The target is a UPF0033 domain-containing protein from Bacillota, with this sequence: MEIKIDLTGEVCPVPLWRVQEELKKLQPGDKITVITDFSRSVRNIVDLAVRLKYEYDLEEISPGIWEVSVIKG

The starting design is a helical minibinder of 85 residues: SPRDRMMERVRRKPEARQRRIRRAIGRHAQELVRRGVREKREAFRVVRELLRDEPEALEVLEEFLEAMGEEEFEDLIEELRRMAQ

Predicted starting complex, target first:
């Protein structure tokens, strides 16, 4: 299952907290993808994925707009 | 937890109101870090100053802060500082 959430306009801590909330509900193998225009949120979400040892993917889909995905492991 | 209850309360609202409150949460958090706030009492003063014209968001954030103990608040502040770096 994949969940996509648009979090443009949001700043710390909201994007990270939203990802953490959704990850609690997801099953292993499920994916959450967020869209954000705040680069620090990208870093925070990637850092979370690294700490949890979950796979992640990151793409700047237009200038200053990032798509960040985390797969629950 | 106080965070989970706050986030759930926000998610029950219409989307436009959710967006406004989420942005208020972010503004409050950024301001706490900027001012170097370490005590819950200060966080209440900051949120009341910052959100005096946004009563719905103010109510949500005051309930959040009220539900936290002092130790839990210290942990929150350290988390926010780390995230801002």
């Amino acid at each position: 299952m994949e969940i996509k959430i648009d979090l443009t306009g949001e700043v710390c801590p909201v994007p990270l907290w939203r990802v953490q909330e959704e990850l609690k509900k997801l099953q292993p193998g499920d994916k959450i993808t967020v869209i954000t225009d705040f680069s620090r949120s990208v870093r925070n979400i990637v850092d979370l994925a690294v700490r949890l040892k979950y796979e992640y993917d990151l793409e700047e889909i237009s200038p200053g707009i990032w798509e960040v995905s985390v797969i629950k492991g | 937890s106080p965070r989970d209850r706050m986030m759930e309360r926000v998610r029950r609202k219409p989307e436009a109101r959710q967006r406004r409150i989420r942005r208020a949460i972010g503004r409050h958090a950024q301001e706490l870090v900027r001012r170097g706030v370490r005590e819950k009492r200060e966080a209440f003063r900051v949120v009341r100053e910052l959100l005096r014209d946004e009563p719905e968001a103010l109510e949500v954030l005051e309930e959040f802060l009220e539900a936290m103990g002092e130790e839990e608040f210290e942990d929150l502040i350290e988390e926010l500082r780390r995230m801002a770096q």

The site centers on a target helix bearing Pro13, Val14, Leu16 and Trp17, followed by the charged Arg18, Glu21, Glu22, Lys24 and Lys25. The target's loop from Gly9 to Cys12 and its Phe38, Arg40, Arg43 and Asn44 complete the surface, which the binder meets with its first, second and fifth helices. All structures and binding outcomes here are computed, not measured. Each variant is compared with the parent sequence, meaning the best design so far.

What happens when the binder's first helix is mutated from Arg3 to Ile? Predicted affinity increases, and the variant becomes the parent sequence. Both side chains rest against target Trp17, but isoleucine offers the indole ring a compact, uncharged surface, which may suit it better than a long, flexible arginine. The gain comes even though binder Glu79 loses its hydrogen bond to that tryptophan.

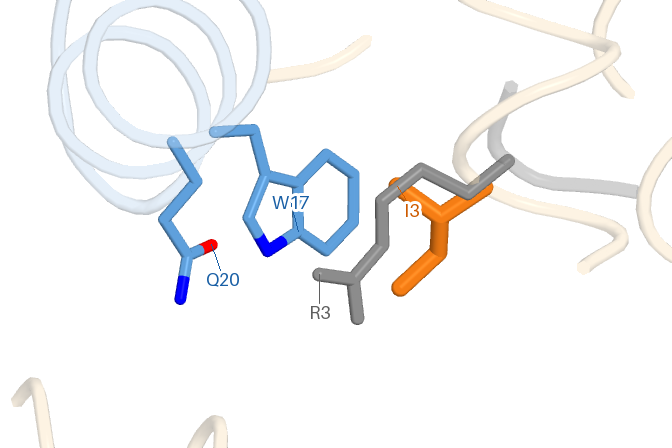
Arg3 to Ile, with the old side chain in gray, the new one in orange, and target Trp17 and Gln20 in blue. Each close-up shows one of several predicted models, with close polar atoms joined by dashes; a bond that most other predictions lack is treated as absent in the text.

How does Glu63 to Asp, in the binder's fourth helix, fare? It is predicted to be neutral, so the parent sequence stays. The mutation shortens the side chain while keeping its charge, and neither version makes lasting contact with the target.

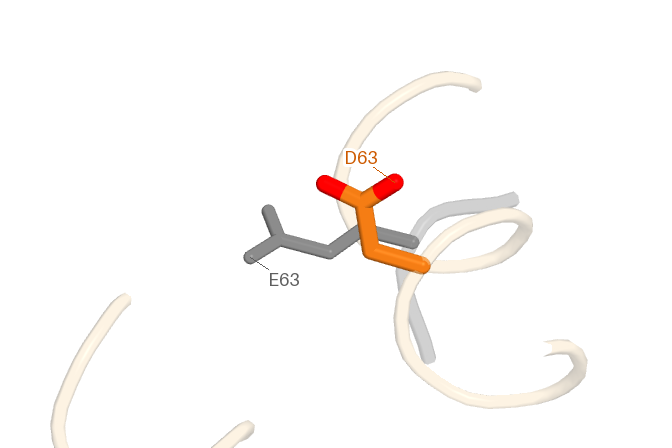
Glu63 to Asp, with no target residue near enough to show.

What comes of combining Arg22 to Phe, Gly69 to Pro and Leu80 to Phe in the binder? Computed binding is about the same, and none is kept. On the second helix, Phe22 still lies against target Val14 and Arg18, shedding both arginine's like-charge encounter with Arg18 and its salt bridge to target Glu10. On the fifth, Phe80 reaches target Trp17 as well as Pro13, while binder Leu76 loses contact with that tryptophan. Pro69 sits in a loop off the interface. Gains and losses may be cancelling.

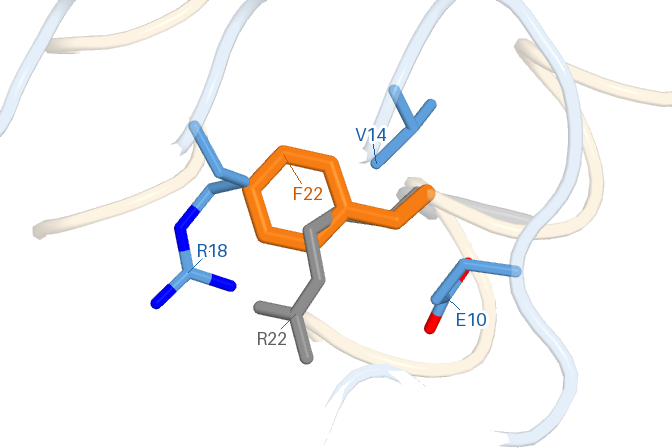
Arg22 to Phe beside target Glu10, Val14 and Arg18.

What if the binder takes Phe64 to Leu and Leu76 to Ala? Computed binding goes down, and the pair is dropped. Leu76, on the fifth helix, leans on target Trp17, and Phe64, on the fourth, grazes it; neither replacement holds a contact. Smaller side chains probably leave the ring less covered, though the two effects cannot be separated.

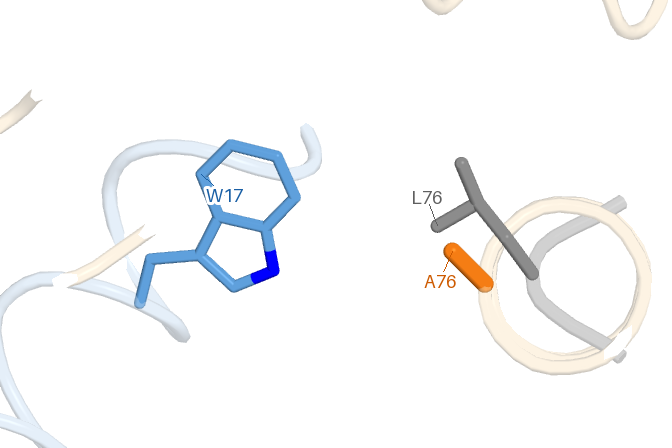
Leu76 to Ala, shown with target Trp17.

How does the binder respond to Arg22 to Tyr together with Glu63 to Asp? The combination is predicted to be beneficial, and both enter the parent sequence. Since Asp63 alone makes little difference, tyrosine is the likely cause. It gives up the salt bridge to target Glu10 but lays a neutral ring against target Val14 and Arg18, removing a positive charge from beside that arginine. Phenylalanine makes similar contacts in the earlier variant, so either its accompanying mutations or its lack of a hydroxyl may account for the difference.

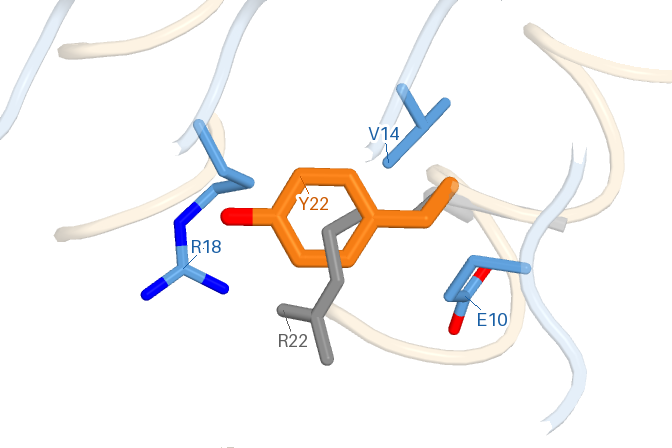
Arg22 to Tyr among target Glu10, Val14 and Arg18.

What does Leu80 to Gln do in the binder's fifth helix? Predicted affinity decreases, so leucine stays. Leu80 sits against target Pro13, whereas glutamine only brushes Pro13 and Trp17. A polar amide seems a poor substitute for hydrocarbon next to the proline ring when it finds no hydrogen bond to make.

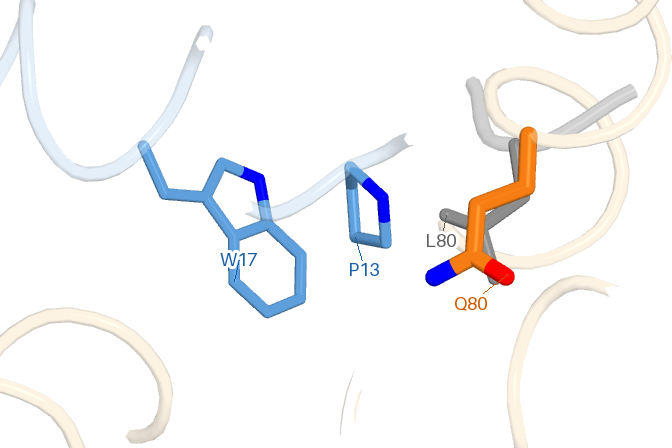
Leu80 to Gln near target Pro13 and Trp17.

Back on the binder's first helix, what follows from Ile3 to Phe? Computed binding goes down sharply, and the variant is discarded. Phenylalanine meets target Trp17 just as isoleucine does, while binder Met7 gains contact with target Glu21 and binder Arg11 stops resting on target Arg18. These shifts do not explain so large a loss, although the rigid, bulkier ring may fit awkwardly.

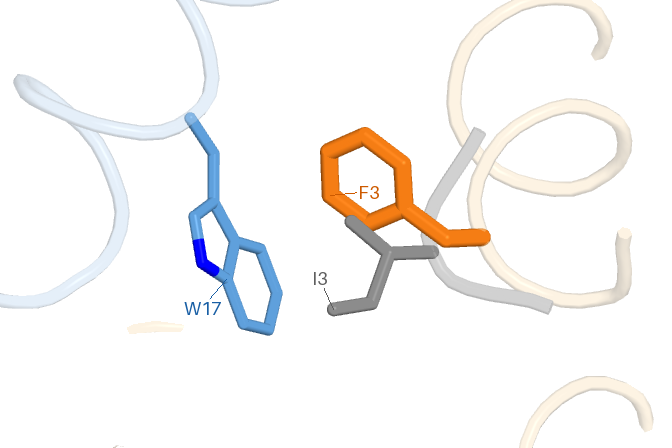
Ile3 to Phe next to target Trp17.

Where does Arg82 to His, on the binder's fifth helix, leave the design? Predicted affinity is essentially unchanged, and the parent sequence stands. Neither residue steadily engages the target. Binder Ile25 loses its contact with target Pro13, at no evident cost.

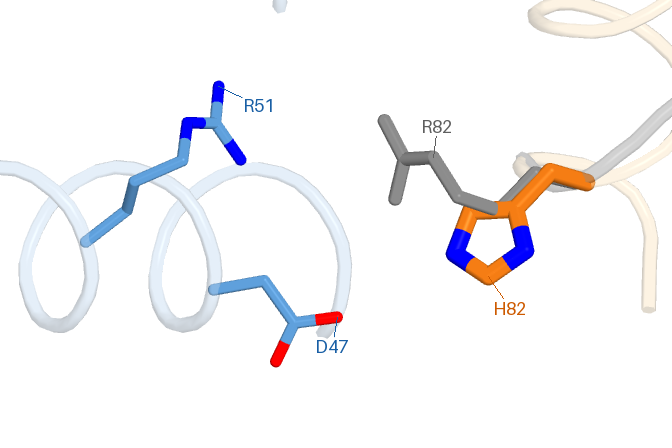
Arg82 to His, shown with target Asp47 and Arg51.

What is the effect of Ala29 to Gln in the binder's second helix? The mutation is predicted to be deleterious and is not kept. Alanine lies against target Pro13; glutamine does too and extends to target Trp17, while binder Ile25 comes off the proline. The longer, polar side chain may crowd a space suited to a methyl group, so an added contact need not be a gain.

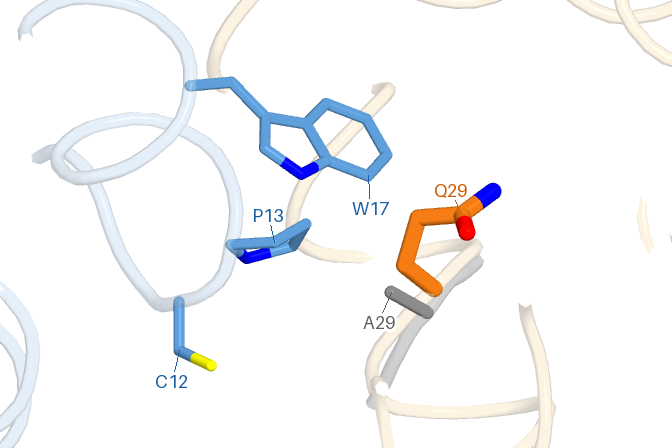
Ala29 to Gln beside target Cys12, Pro13 and Trp17.

How does a binder carrying Ile25 to Asn, Arg82 to Ile and Ala84 to Leu compare? Predicted affinity decreases greatly, and all three are dropped. Ile25, on the second helix, covers target Pro13 and Val14, which asparagine hardly reaches. Ile82 makes no lasting contact. Leu84 meets target Cys12 and forms a backbone hydrogen bond to target Arg40, but binder Gln30 loses its bond to the Cys12 backbone. Lost nonpolar cover at position 25 is a plausible cause, though it is not tested alone.

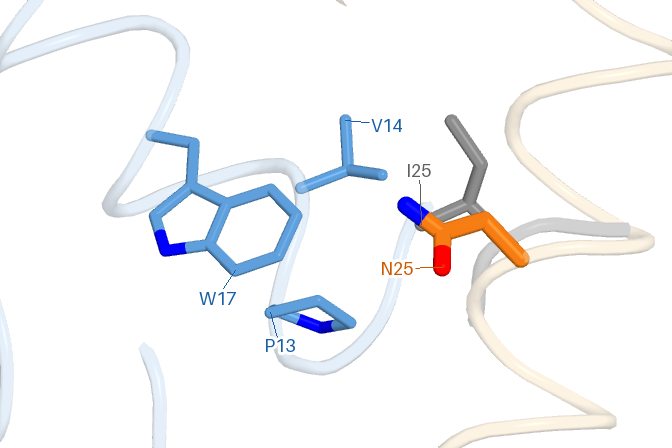
Ile25 to Asn facing target Pro13, Val14 and Trp17.

And if the binder's mutations are Ile25 to Tyr and Glu79 to Ile? This pair is predicted to be strongly deleterious, leaving the parent sequence in place. The variant cannot be placed reliably on the target, so its contacts are unknown. In the parent sequence, Ile25 touches target Pro13 and Val14 while Glu79 has no steady partner on the target, which suggests, without proving, that tyrosine is too large for the spot.

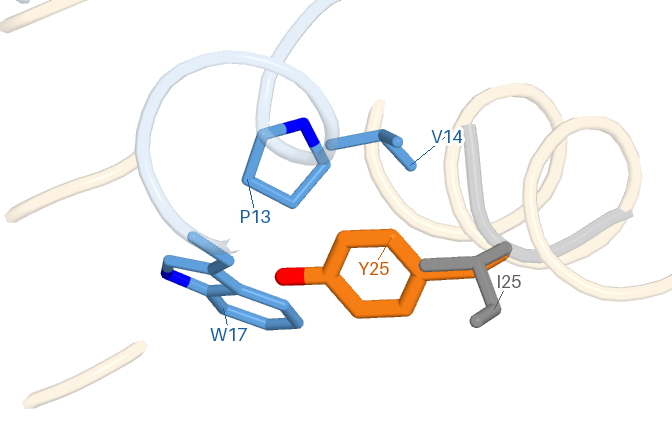
Ile25 to Tyr, with the variant overlaid on the parent sequence's pose, near target Pro13, Val14 and Trp17.

What happens when the binder's Leu80 to Gln comes with Ala84 to Met? Computed binding holds roughly level, and the pair is not adopted. Gln80 now nestles against target Cys12 and Pro13 and hydrogen bonds to the Cys12 backbone. Where Ala84 only skims target Arg40, Met84 bonds to it through its backbone and also contacts Cys12. Because Gln80 alone is predicted to be deleterious, methionine appears to compensate, through its own contacts or by helping glutamine settle.

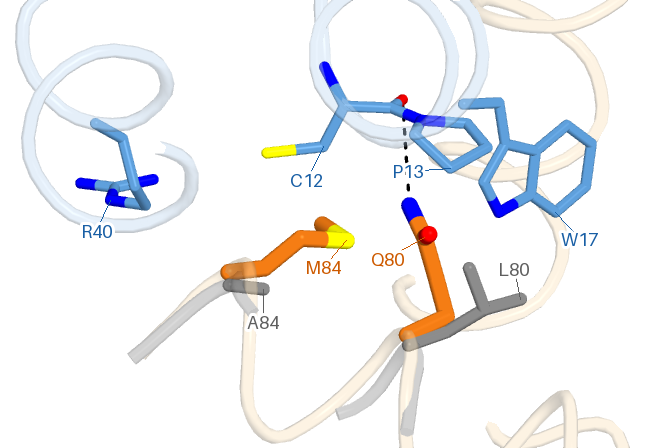
Leu80 to Gln and Ala84 to Met with target Cys12, Pro13, Trp17 and Arg40.

What does reversing a charge with Glu8 to Lys do on the binder's first helix? The change is predicted to be neutral and is left behind. Both residues only graze target Glu21, so lysine's opposite charge yields no salt bridge.

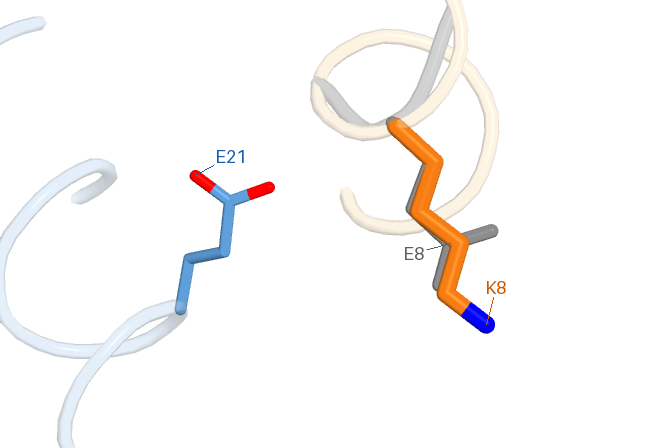
Glu8 to Lys near target Glu21.

How about Glu8 to Met at the same binder position? Predicted affinity scarcely moves, and glutamate remains. Methionine makes the same glancing contact with target Glu21. With acidic, basic and nonpolar residues performing alike, this position seems to contribute little.

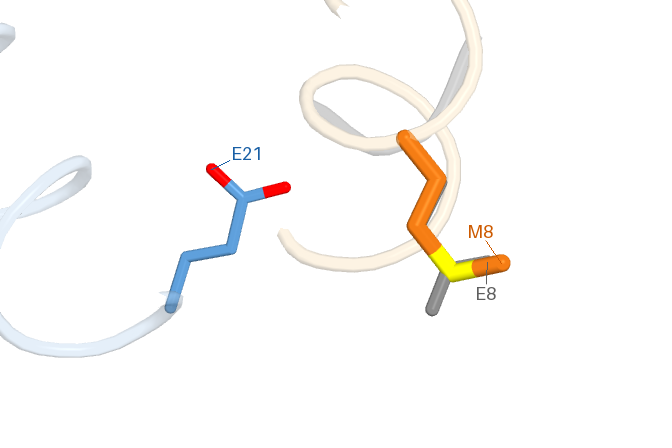
Glu8 to Met near target Glu21.

What results from Asp4 to Trp, Leu80 to Met and Ala84 to Glu in the binder? Computed binding goes down steeply, and the variant is set aside. On the first helix, Trp4 lies against target Glu21 but forfeits aspartate's salt bridge to target Lys24. Met80 keeps the contact with target Pro13, and Glu84 touches target Cys12 and gains a salt bridge to target Arg40. A bulky ring may be ill suited to the charged edge of the site, but any of the three could be responsible.

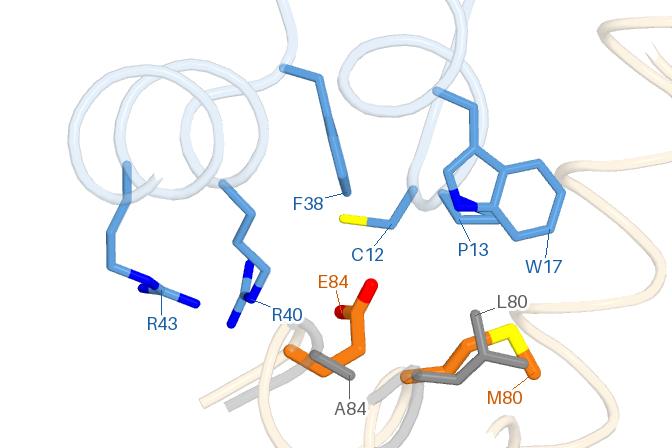
Ala84 to Glu and Leu80 to Met with target Cys12, Pro13, Trp17, Phe38, Arg40 and Arg43.

What if the binder takes Asp4 to Ser, Gly69 to Ser and Ala84 to Met? Computed binding goes up, and all three join the parent sequence. Ser4 trades the salt bridge for hydrogen bonds to target Glu21 and Lys24, a mixed pair that suits a hydroxyl able to donate and accept. Met84 rests on target Cys12, where alanine only brushes target Arg40, and Ser69 stays off the interface. Binder Met7 also gains contact with Glu21. Methionine's earlier compensation hints that Met84 helps, but the credit cannot be divided here.

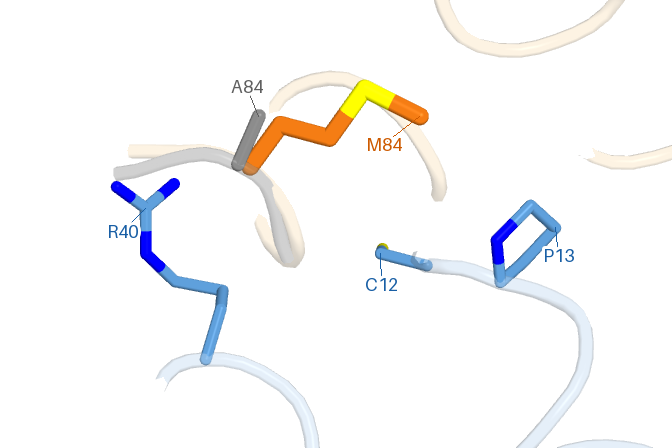
Ala84 to Met beside target Cys12, Pro13 and Arg40.

How does Arg82 to Gly affect the binder? It is predicted to be neutral, and the parent sequence is retained. Either residue makes only marginal contact with target Arg43, so removing the side chain apparently takes little from the interface.

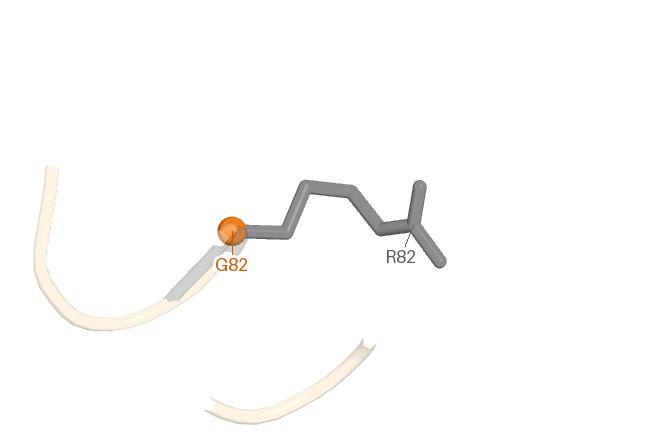
Arg82 to Gly, with no target residue close enough to be drawn.

The best design carries Arg3 to Ile, Asp4 to Ser, Arg22 to Tyr, Glu63 to Asp, Gly69 to Ser and Ala84 to Met. Its interface is modelled with confidence, and its predicted binding is far better than that of the starting design.

Its sequence is: SPISRMMERVRRKPEARQRRIYRAIGRHAQELVRRGVREKREAFRVVRELLRDEPEALEVLEDFLEAMSEEEFEDLIEELRRMMQ

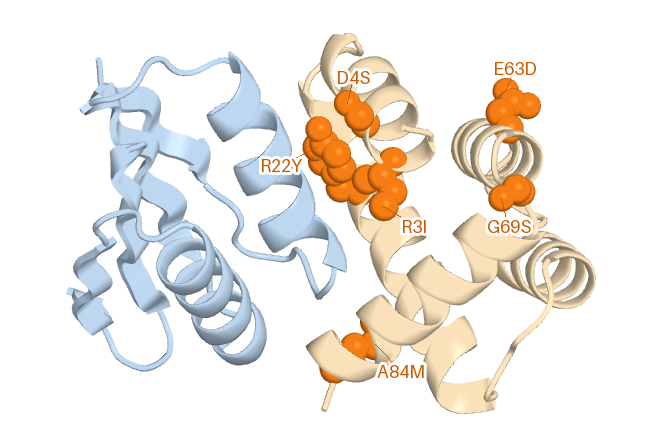
The final complex, with the target in pale blue, the binder in pale orange, and side chains that differ from the start as orange spheres.

For this target, the predictions favor closely fitted nonpolar cover over Cys12, Pro13, Val14 and Trp17. Binder Ile3, Met6, Met7, Ile25 and Leu76 surround the tryptophan, while binder Ala29, Leu80 and Met83 enclose the proline and Met83 and Met84 cover the cysteine. At binder position 22, tyrosine is preferred to arginine for lying across target Val14 and Arg18.

Around that core, the predictions favor polar partners: binder Ser4 for target Glu21 and Lys24, binder Arg11 for target Glu22, binder Gln30 for the target's Cys12 backbone, and the binder's terminal backbone for target Arg40 and Arg43. Binder positions 8, 63 and 82 tolerate the single mutations tried.

The predictions argue against phenylalanine at binder position 3 and against a lone change to glutamine at 29 or 80. Less certainly, since the evidence comes from combined mutations, they discourage shrinking binder Phe64 and Leu76, replacing Ile25 with a polar or bulky residue, and placing tryptophan at position 4.